# A helical minibinder against a Streptomyces nuclear transport factor 2 family protein

The starting design is a 64-residue minibinder that lays two helices against its target, a nuclear transport factor 2 family protein from Streptomyces. All structures here are predicted, and the verdicts on binding are computed from their interfaces rather than measured.

Target sequence: MMNATPTHTPRAGELATKIVEAAGDPDTIASLISEDVTWWITPSIPAEIMESVTHGREAMRENLRRVFSTLYQTGTVRTVVHDAITEGNLGAARWTMTGKFANGALFENDYALWVEAKDGLVVRVWEYTDMAHSTAQSQAGIQS

Starting binder: MTRKEKLAKVVKMQRALDRYKREHGKEAYRPGSGAYVNVQLSIELIDDFAEENGLSAEEIRRAQ

This is the structural model for those sequences.
Amino acid sequence: MMNATPTHTPRAGELATKIVEAAGDPDTIASLISEDVTWWITPSIPAEIMESVTHGREAMRENLRRVFSTLYQTGTVRTVVHDAITEGNLGAARWTMTGKFANGALFENDYALWVEAKDGLVVRVWEYTDMAHSTAQSQAGIQS
Amino acid sequence: MTRKEKLAKVVKMQRALDRYKREHGKEAYRPGSGAYVNVQLSIELIDDFAEENGLSAEEIRRAQ
């Protein structure tokens, strides 16, 4: 079966939404980003320990694989996109991610993903979340 | 990455964590604070890097 040609190039907000919906699937996320993507995430710990910017599709694929396999219980991550917007080549999605950390603690985190699109792929990502809140939930699970 | 480069990286990570703790004072040791949580995450990431690269605690200590 041949896929139909889309009626338009995916809008930036649609790409942001697809990235969010592919949480837990690094290969699908990698297919949505360019080879030379830059992906920034809100810094909360020293850059020497974890860099805020990842350069390149393959580096980002590896980072995503590590995050999803080590921080979360496989199969428990769910996302709900609340809204998405597009303005020219810029897009944004606001979403909630829920699941279980590897230690069994439940989490619920709110995020914003801001993207720049080019030629149907994402070339820049800005990912915003409250890392202190996210990590505090994992520590509560350790205590329980 | 060479073993020397791996050792240098983990030492840099450890020094950055020490700076972070100093900058945040008592908050870095208060359970439930954002700074405490960040310290715990940083320790985990440093330990993971050392394990993945076969670096022993003794080896790291000597490189500092």
């Amino acid at each position: 079966m041949m896929n139909a040609t889309p009626t338009h190039t995916p809008r930036a907000g649609e790409l942001a939404t697809k990235i969010v919906e592919a949480a837990g699937d690094p290969d699908t996320i990698a297919s949505l980003i360019s080879e030379d993507v830059t992906w920034w995430i809100t810094p909360s710990i020293p850059a020497e320990i974890m860099e805020s910017v990842t350069h390149g599709r393959e580096a980002m694929r590896e980072n995503l694989r590590r995050v999803f396999s080590t921080l979360y219980q496989t199969g428990t991550v769910r996302t709900v996109v609340h809204d998405a917007i597009t303005e020219g080549n810029l897009g944004a999605a606001r979403w909630t991610m829920t699941g279980k950390f590897a230690n069994g603690a439940l989490f619920e985190n709110d995020y914003a993903l801001w993207v720049e699109a080019k030629d149907g792929l994402v070339v820049r990502v800005w990912e915003y979340t409250d890392m202190a809140h996210s990590t505090a939930q994992s520590q509560a699970g350790i205590q329980s | 990455m060479t073993r020397k480069e791996k050792l240098a990286k983990v030492v840099k990570m450890q020094r950055a964590l020490d700076r972070y703790k100093r900058e945040h004072g008592k908050e870095a040791y208060r359970p439930g604070s954002g700074a405490y949580v960040n310290v715990q995450l940083s320790i985990e990431l440093i330990d993971d890097f050392a394990e993945e690269n076969g670096l022993s605690a003794e080896e790291i200590r000597r490189a500092q």

Binder helix 1 follows a target loop: Lys12, Met13, Ala16 and Tyr20 cover target Pro46, Glu48 and Ile49, and Arg19 forms a salt bridge with that glutamate. On helix 2, Leu41, Ser42 and Leu45 meet a hydrophobic patch of target Ile45, Ile49 and Met50. Around them, binder Val37 rests on target Thr135, Asn38 hydrogen-bonds to the backbone of target Ser44, and Asp48 pairs with target Arg66.

## The two helices

The first candidate, p.His24Tyr, changes a helix 1 residue with no persistent target contact. It ranks worse than the starting design, which remains the current lead. The variant cannot be placed reliably, and the contacts do not explain why.

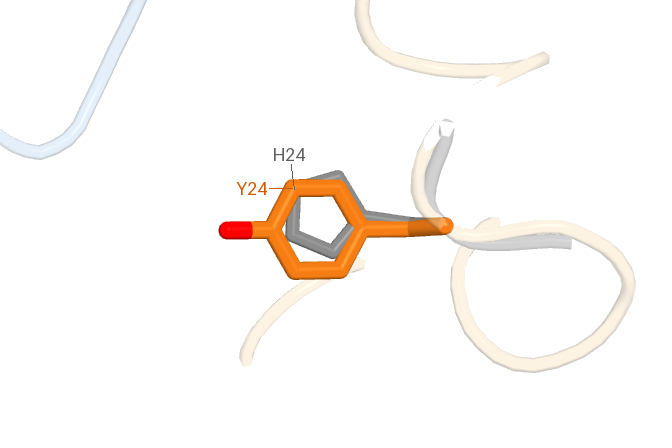
The p.His24Tyr variant is laid onto the earlier pose, old side chain gray and new one orange, with no target residue (blue elsewhere) near enough to draw. Only one of the repeated predictions is pictured each time, with dashes for its possible hydrogen bonds; some don't hold up in repeat predictions, and the text doesn't count them.

In p.Val37Ala + p.Leu41Phe, the helix 2 residues touching target Thr135 and Ile45, respectively, change together. The pair is predicted to improve binding and is carried forward. In a shifted pose, Ala37 meets target Thr135 and Ala136, Phe41 spans target Ile45, Met50 and Thr135, and the salt bridge to target Arg66 is lost. The ring probably covers more hydrophobic surface, though neither mutation is tested alone.

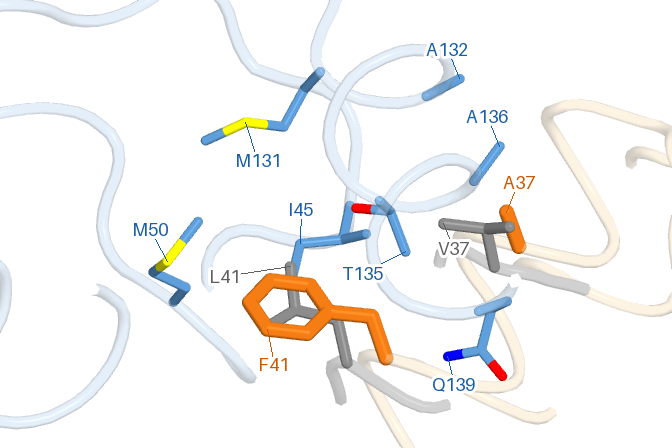
Mutations p.Val37Ala + p.Leu41Phe appear with target residues including Ile45, Met50, Thr135 and Ala136.

Next comes p.Lys6Gln + p.Tyr36Asp + p.Glu44Ala. Binder Lys6 and Tyr36 have no regular partners, and Glu44 only grazes target Gln139. This candidate comes out ahead in the prediction and becomes the current lead. The binder shifts again: Asp36 hydrogen-bonds to target Asn103, Ala44 brushes target Thr70, and Gln6 stays free. Ala37 gains target Phe101, while Phe41 trades target Thr135 for Val67 and Leu71. The new hydrogen bond and a better-seated ring may both contribute.

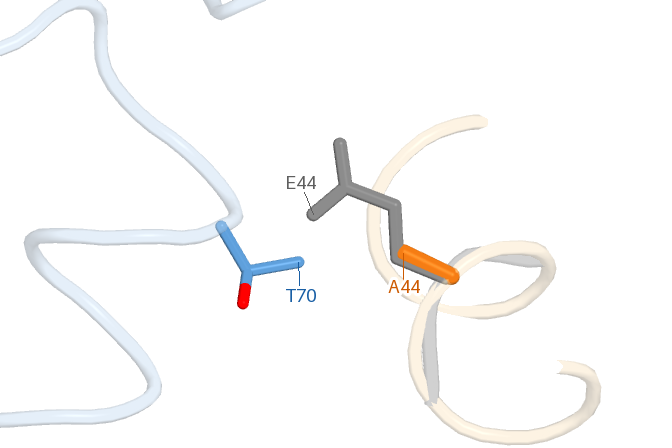
The p.Glu44Ala site is shown beside target Thr70, with the old binder laid onto the new pose.

Mutation p.Tyr20Glu replaces the helix 1 ring lying against target Pro46. It is strongly disfavored by the calculation, and no dependable pose emerges. Aromatic rings stack well on proline; glutamate probably forfeits that packing while bringing negative charge near target Glu48.

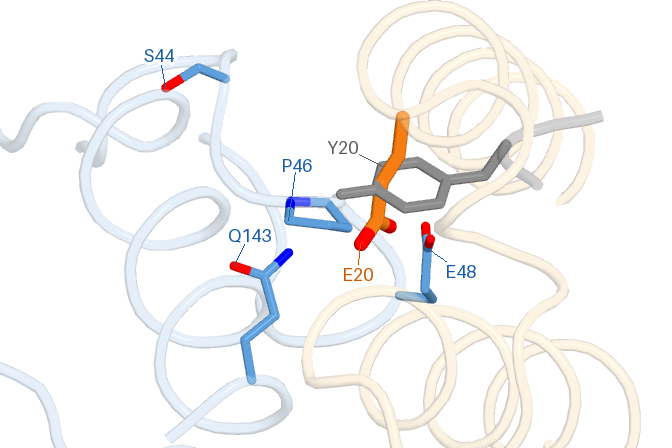
Target Ser44, Pro46, Glu48 and Gln143 are drawn around p.Tyr20Glu.

Candidate p.Asn38Asp + p.Phe41Ile alters the middle of helix 2. Asn38 bonds to the backbone of target Ser44 and touches target Ile45, while Phe41 sits among target Ile45, Met50, Val67, Thr70 and Leu71. Predicted binding is greatly reduced, leaving the placement uncertain. Aspartate lacks the amide's hydrogen-bond donor and isoleucine lacks the ring's reach, so either could be responsible.

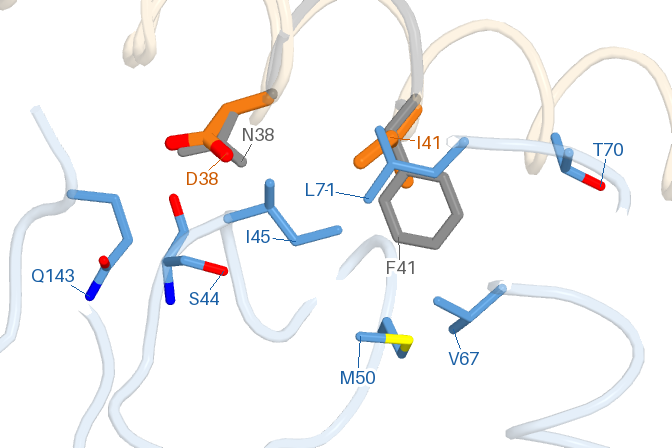
Laid onto the earlier pose, p.Asn38Asp + p.Phe41Ile is shown with target Ser44, Ile45, Met50, Val67, Thr70 and Leu71.

With p.Ala16Arg + p.Tyr20Asp, both mutations fall on residues covering target Pro46; Ala16 also touches target Glu48. The combination ranks far worse and yields no trustworthy pose. Arginine may crowd a close approach, and aspartate removes the ring at position 20 just as glutamate does.

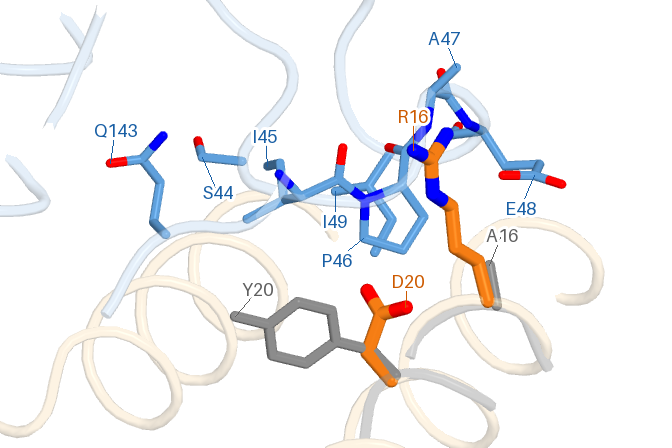
The p.Ala16Arg + p.Tyr20Asp variant is laid onto the earlier pose beside target Ser44 through Ile49 and Gln143.

## The connecting loop and its neighbors

Mutation p.Glu27Ala trims a binder loop residue that has no lasting contact with the target. The calculation favors it, and it joins the current lead. Ala27 makes no steady contact either, but backbone hydrogen bonds now link binder Gly32 to target Gln139 and binder Gly34 to target Thr135 and Gln137. Asn38 releases target Ser44. The effect appears indirect, perhaps through a change in the loop's preferred shape.

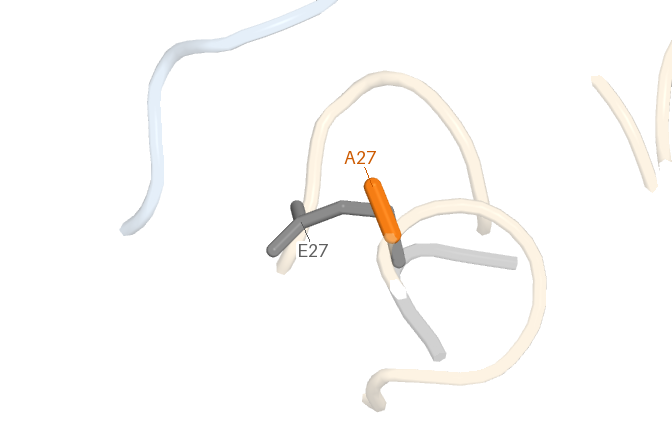
Mutation p.Glu27Ala is shown with no target residue close enough to draw.

Candidate p.Asn38Phe puts a ring where the binder's amide rests against target Ile45. It comes out far behind in the prediction. The binder adopts a different pose, with Phe38 against target Ile85, Ala92, Arg94, Ala112 and Trp114. This suggests that the original site has no room for so large a group.

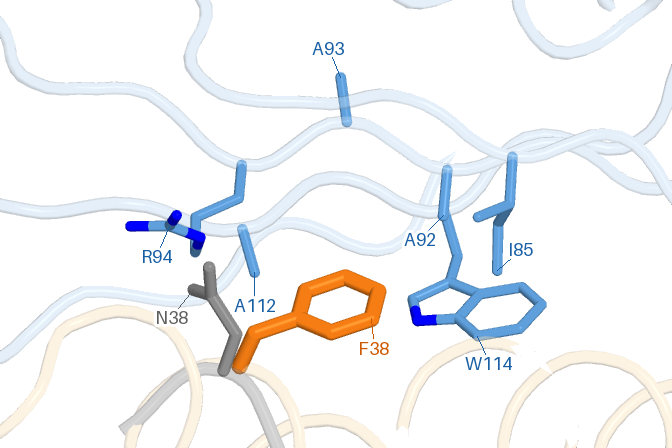
With the old binder laid onto the new pose, p.Asn38Phe appears among target Ile85, Ala92, Arg94, Ala112 and Trp114.

In p.His24Asn + p.Gly34Asn, the histidine being replaced skims target Thr135, and the glycine bonds to the backbone of target Thr135 and Gln137. The pair is predicted to impair binding. Asn24 has no steady partner, and Asn34 bonds to target Asn109 and Ser134 instead. Although Asn38 regains target Ser44, binder Gly32 and Ala35 lose their backbone bonds to target Gln139 and Thr135. A side chain at position 34 plausibly keeps the backbones apart.

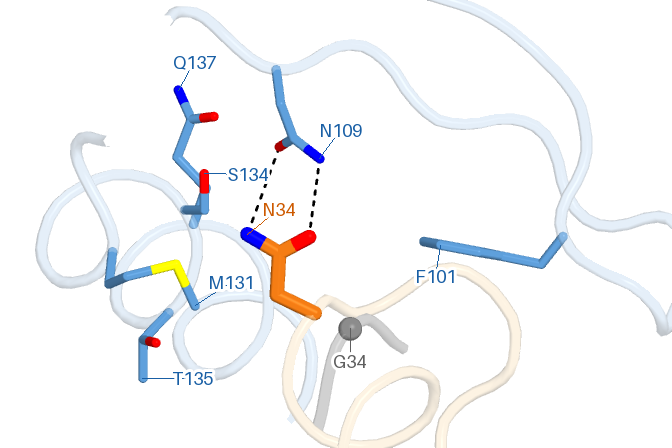
Target Asn109, Ser134, Thr135 and Gln137 are among the residues around p.Gly34Asn.

Candidate p.Leu17Phe + p.Gly32Tyr enlarges a leucine at the edge of target Ile49 and the glycine bonded to target Gln139. Predicted binding falls sharply. Phe17 settles on target Ile49 as Ala16 loses it, Tyr32 leans on target Asn103 without the backbone bond, and Asp48 again pairs with target Arg66. Either ring may disturb the fit more than its new contact repays.

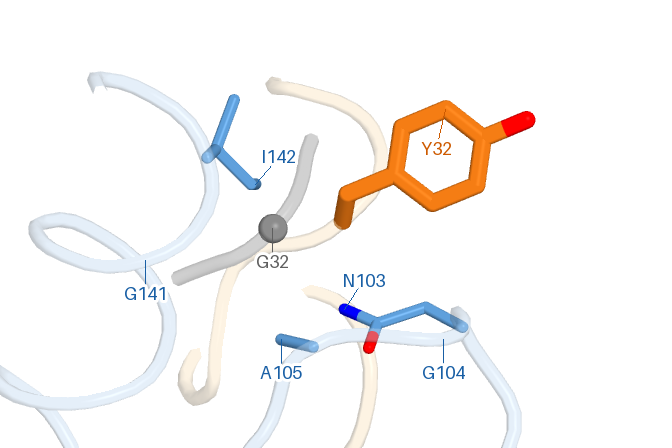
Mutation p.Gly32Tyr is drawn with target Asn103, Gly104, Ala105, Gly141 and Ile142.

The combination p.Leu17Gln + p.Arg19Ile + p.Arg30Tyr involves the Arg19 salt bridge to target Glu48 and light contacts from Leu17 to target Ile49 and from Arg30 to target Ala136 and Ser138. It is heavily disfavored by the calculation, with no well-defined placement. Losing the charge pair is a likely cause, but it is not isolated.

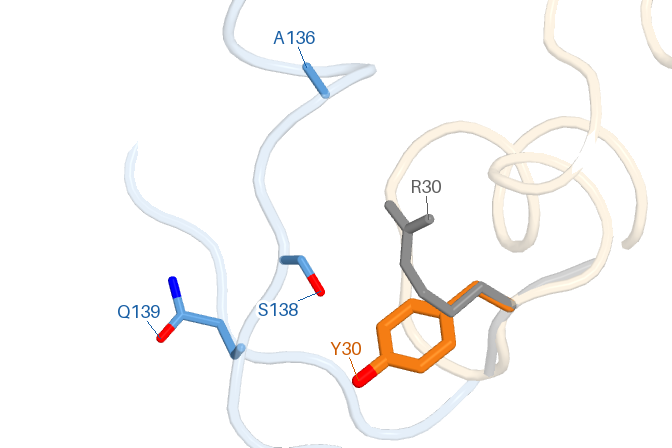
The p.Arg30Tyr site, laid onto the earlier pose, lies by target Ala136, Ser138 and Gln139.

## The hydrophobic patch and its rim

In p.Leu17Trp + p.Phe41Tyr, the leucine bordering target Ile49 changes along with the ring seated among target Ile45, Met50, Val67, Thr70 and Leu71. The candidate ranks far worse than the current lead. Tyr41 keeps those neighbors and adds target Arg66, Trp17 still only grazes target Ile49, and Ala16 loses that residue. Burying a hydroxyl in a largely nonpolar pocket may be costly, as may the bulk of tryptophan.

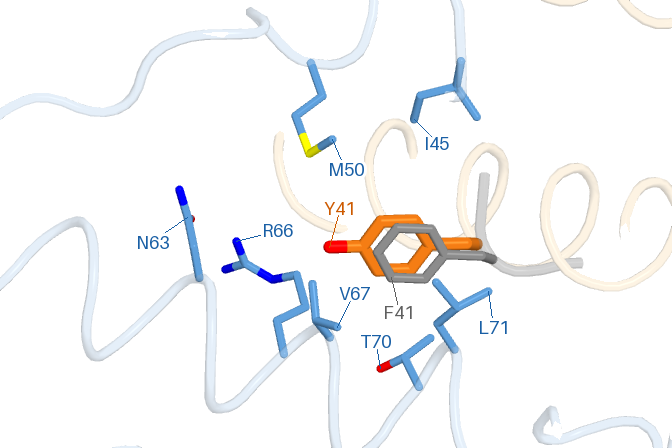
Target Ile45, Met50, Arg66, Val67, Thr70 and Leu71 surround p.Phe41Tyr.

Candidate p.Tyr20Leu + p.Leu45Phe replaces the ring on target Pro46 and the leucine on target Ile49 and Met50. It is predicted to impair binding severely. Leu20 still meets target Pro46, while Phe45 lies against target Ile45, Met50 and Arg66 in a shifted pose. The polar links to target Ser44 and Arg66 return, but binder Gly32 and Gly34 lose their backbone bonds. The altered packing seems to pull that segment out of register.

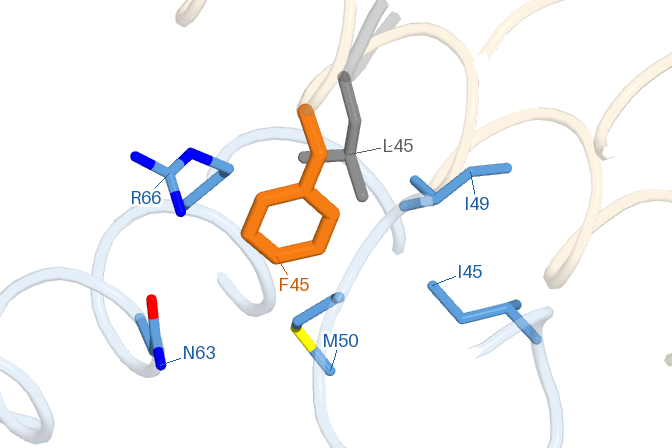
Mutation p.Leu45Phe is shown with target Ile45, Ile49, Met50, Asn63 and Arg66.

With p.Met13Val + p.Ala16Arg + p.Gly32Met, the contacts concerned are Met13 with target Ile49, Ala16 with target Pro46, Glu48 and Ile49, and the Gly32 backbone with target Gln139. The prediction puts this candidate far behind and cannot position it with confidence. Arginine at position 16 is again suspect, though again it has company.

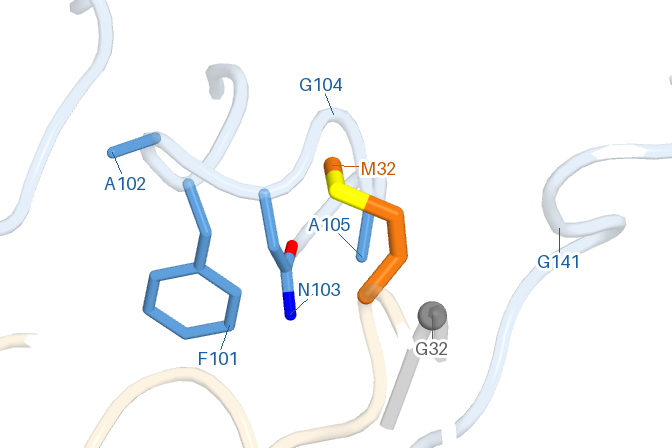
Laid onto the earlier pose, p.Gly32Met appears beside target Phe101 through Ala105 and Gly141.

Mutation p.Leu45Met swaps the branched side chain on target Ile49 and Met50 for a flexible one. Predicted binding is much reduced. Met45 keeps both partners, yet Ala16 loses target Ile49, and the backbone bonds from Gly32 to target Gln139 and Gly34 to target Thr135 disappear. Together with the phenylalanine candidate, this suggests that leucine's shape helps align distant parts of the interface.

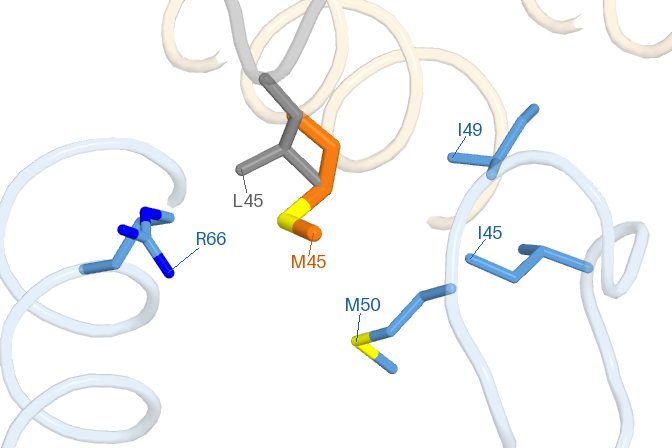
Target Ile45, Ile49, Met50 and Arg66 are drawn around p.Leu45Met.

Candidate p.Arg3Lys + p.Gly32Asn changes an arginine with no steady target contact and the loop glycine bonded to target Gln139. It ranks better, and both mutations are kept. Lys3 remains free, while Asn32 rests against target Ala105 in place of the backbone bond. A compact polar residue may suit this rim better than tyrosine or methionine, although each is tested alongside other mutations.

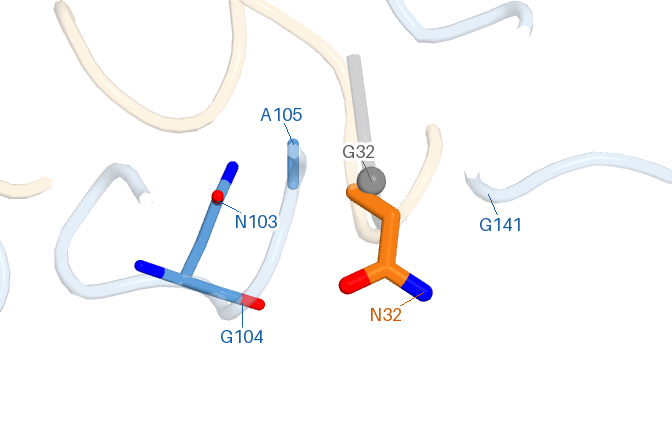
Mutation p.Gly32Asn appears with target Asn103, Gly104, Ala105 and Gly141.

## The interface as a whole

That candidate is the best overall, with predicted binding far better than at the start. It carries p.Arg3Lys + p.Lys6Gln + p.Glu27Ala + p.Gly32Asn + p.Tyr36Asp + p.Val37Ala + p.Leu41Phe + p.Glu44Ala.

Final binder: MTKKEQLAKVVKMQRALDRYKREHGKAAYRPNSGADANVQFSIALIDDFAEENGLSAEEIRRAQ

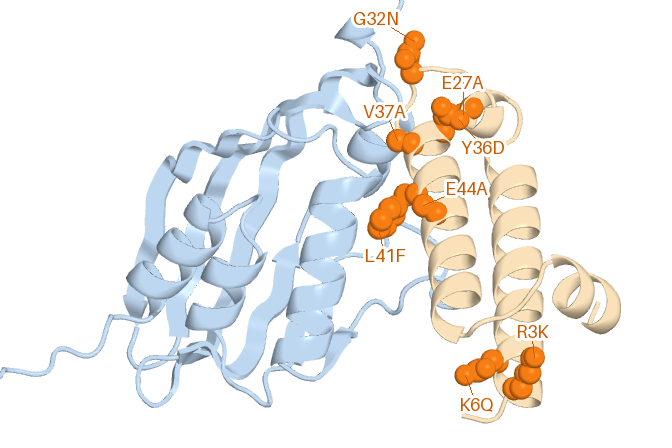
The final complex shows the target in pale blue and the binder in pale orange, with side chains that differ from the start as orange spheres.

The predictions favor a closely fitted hydrophobic center: binder Phe41 among target Ile45, Met50, Val67, Thr70 and Leu71, binder Leu45 on target Ile49 and Met50, and a compact, neutral Asn38 alongside. On helix 1, they favor aromatic Tyr20 over target Pro46, a small Ala16, hydrophobic Met13 on target Ile49, and positive Arg19 opposite target Glu48.

Around the binder loop, the favored arrangement has Ala27, with Gly34 and Ala35 bonding to the target backbone around Thr135. Binder Asn32, Asp36 and Ala37 meet target Ala105, Asn103 and Phe101, respectively. Acidic binder Asp48 and Glu52 pair with target Arg66, though neither is tested directly.

The calculations disfavor glutamate at binder position 20, tyrosine at 24, phenylalanine at 38 and methionine at 45. Combined mutations also argue, less firmly, against bulk at 16 or 17, a side chain at 34, loss of Arg19, and isoleucine or tyrosine at 41.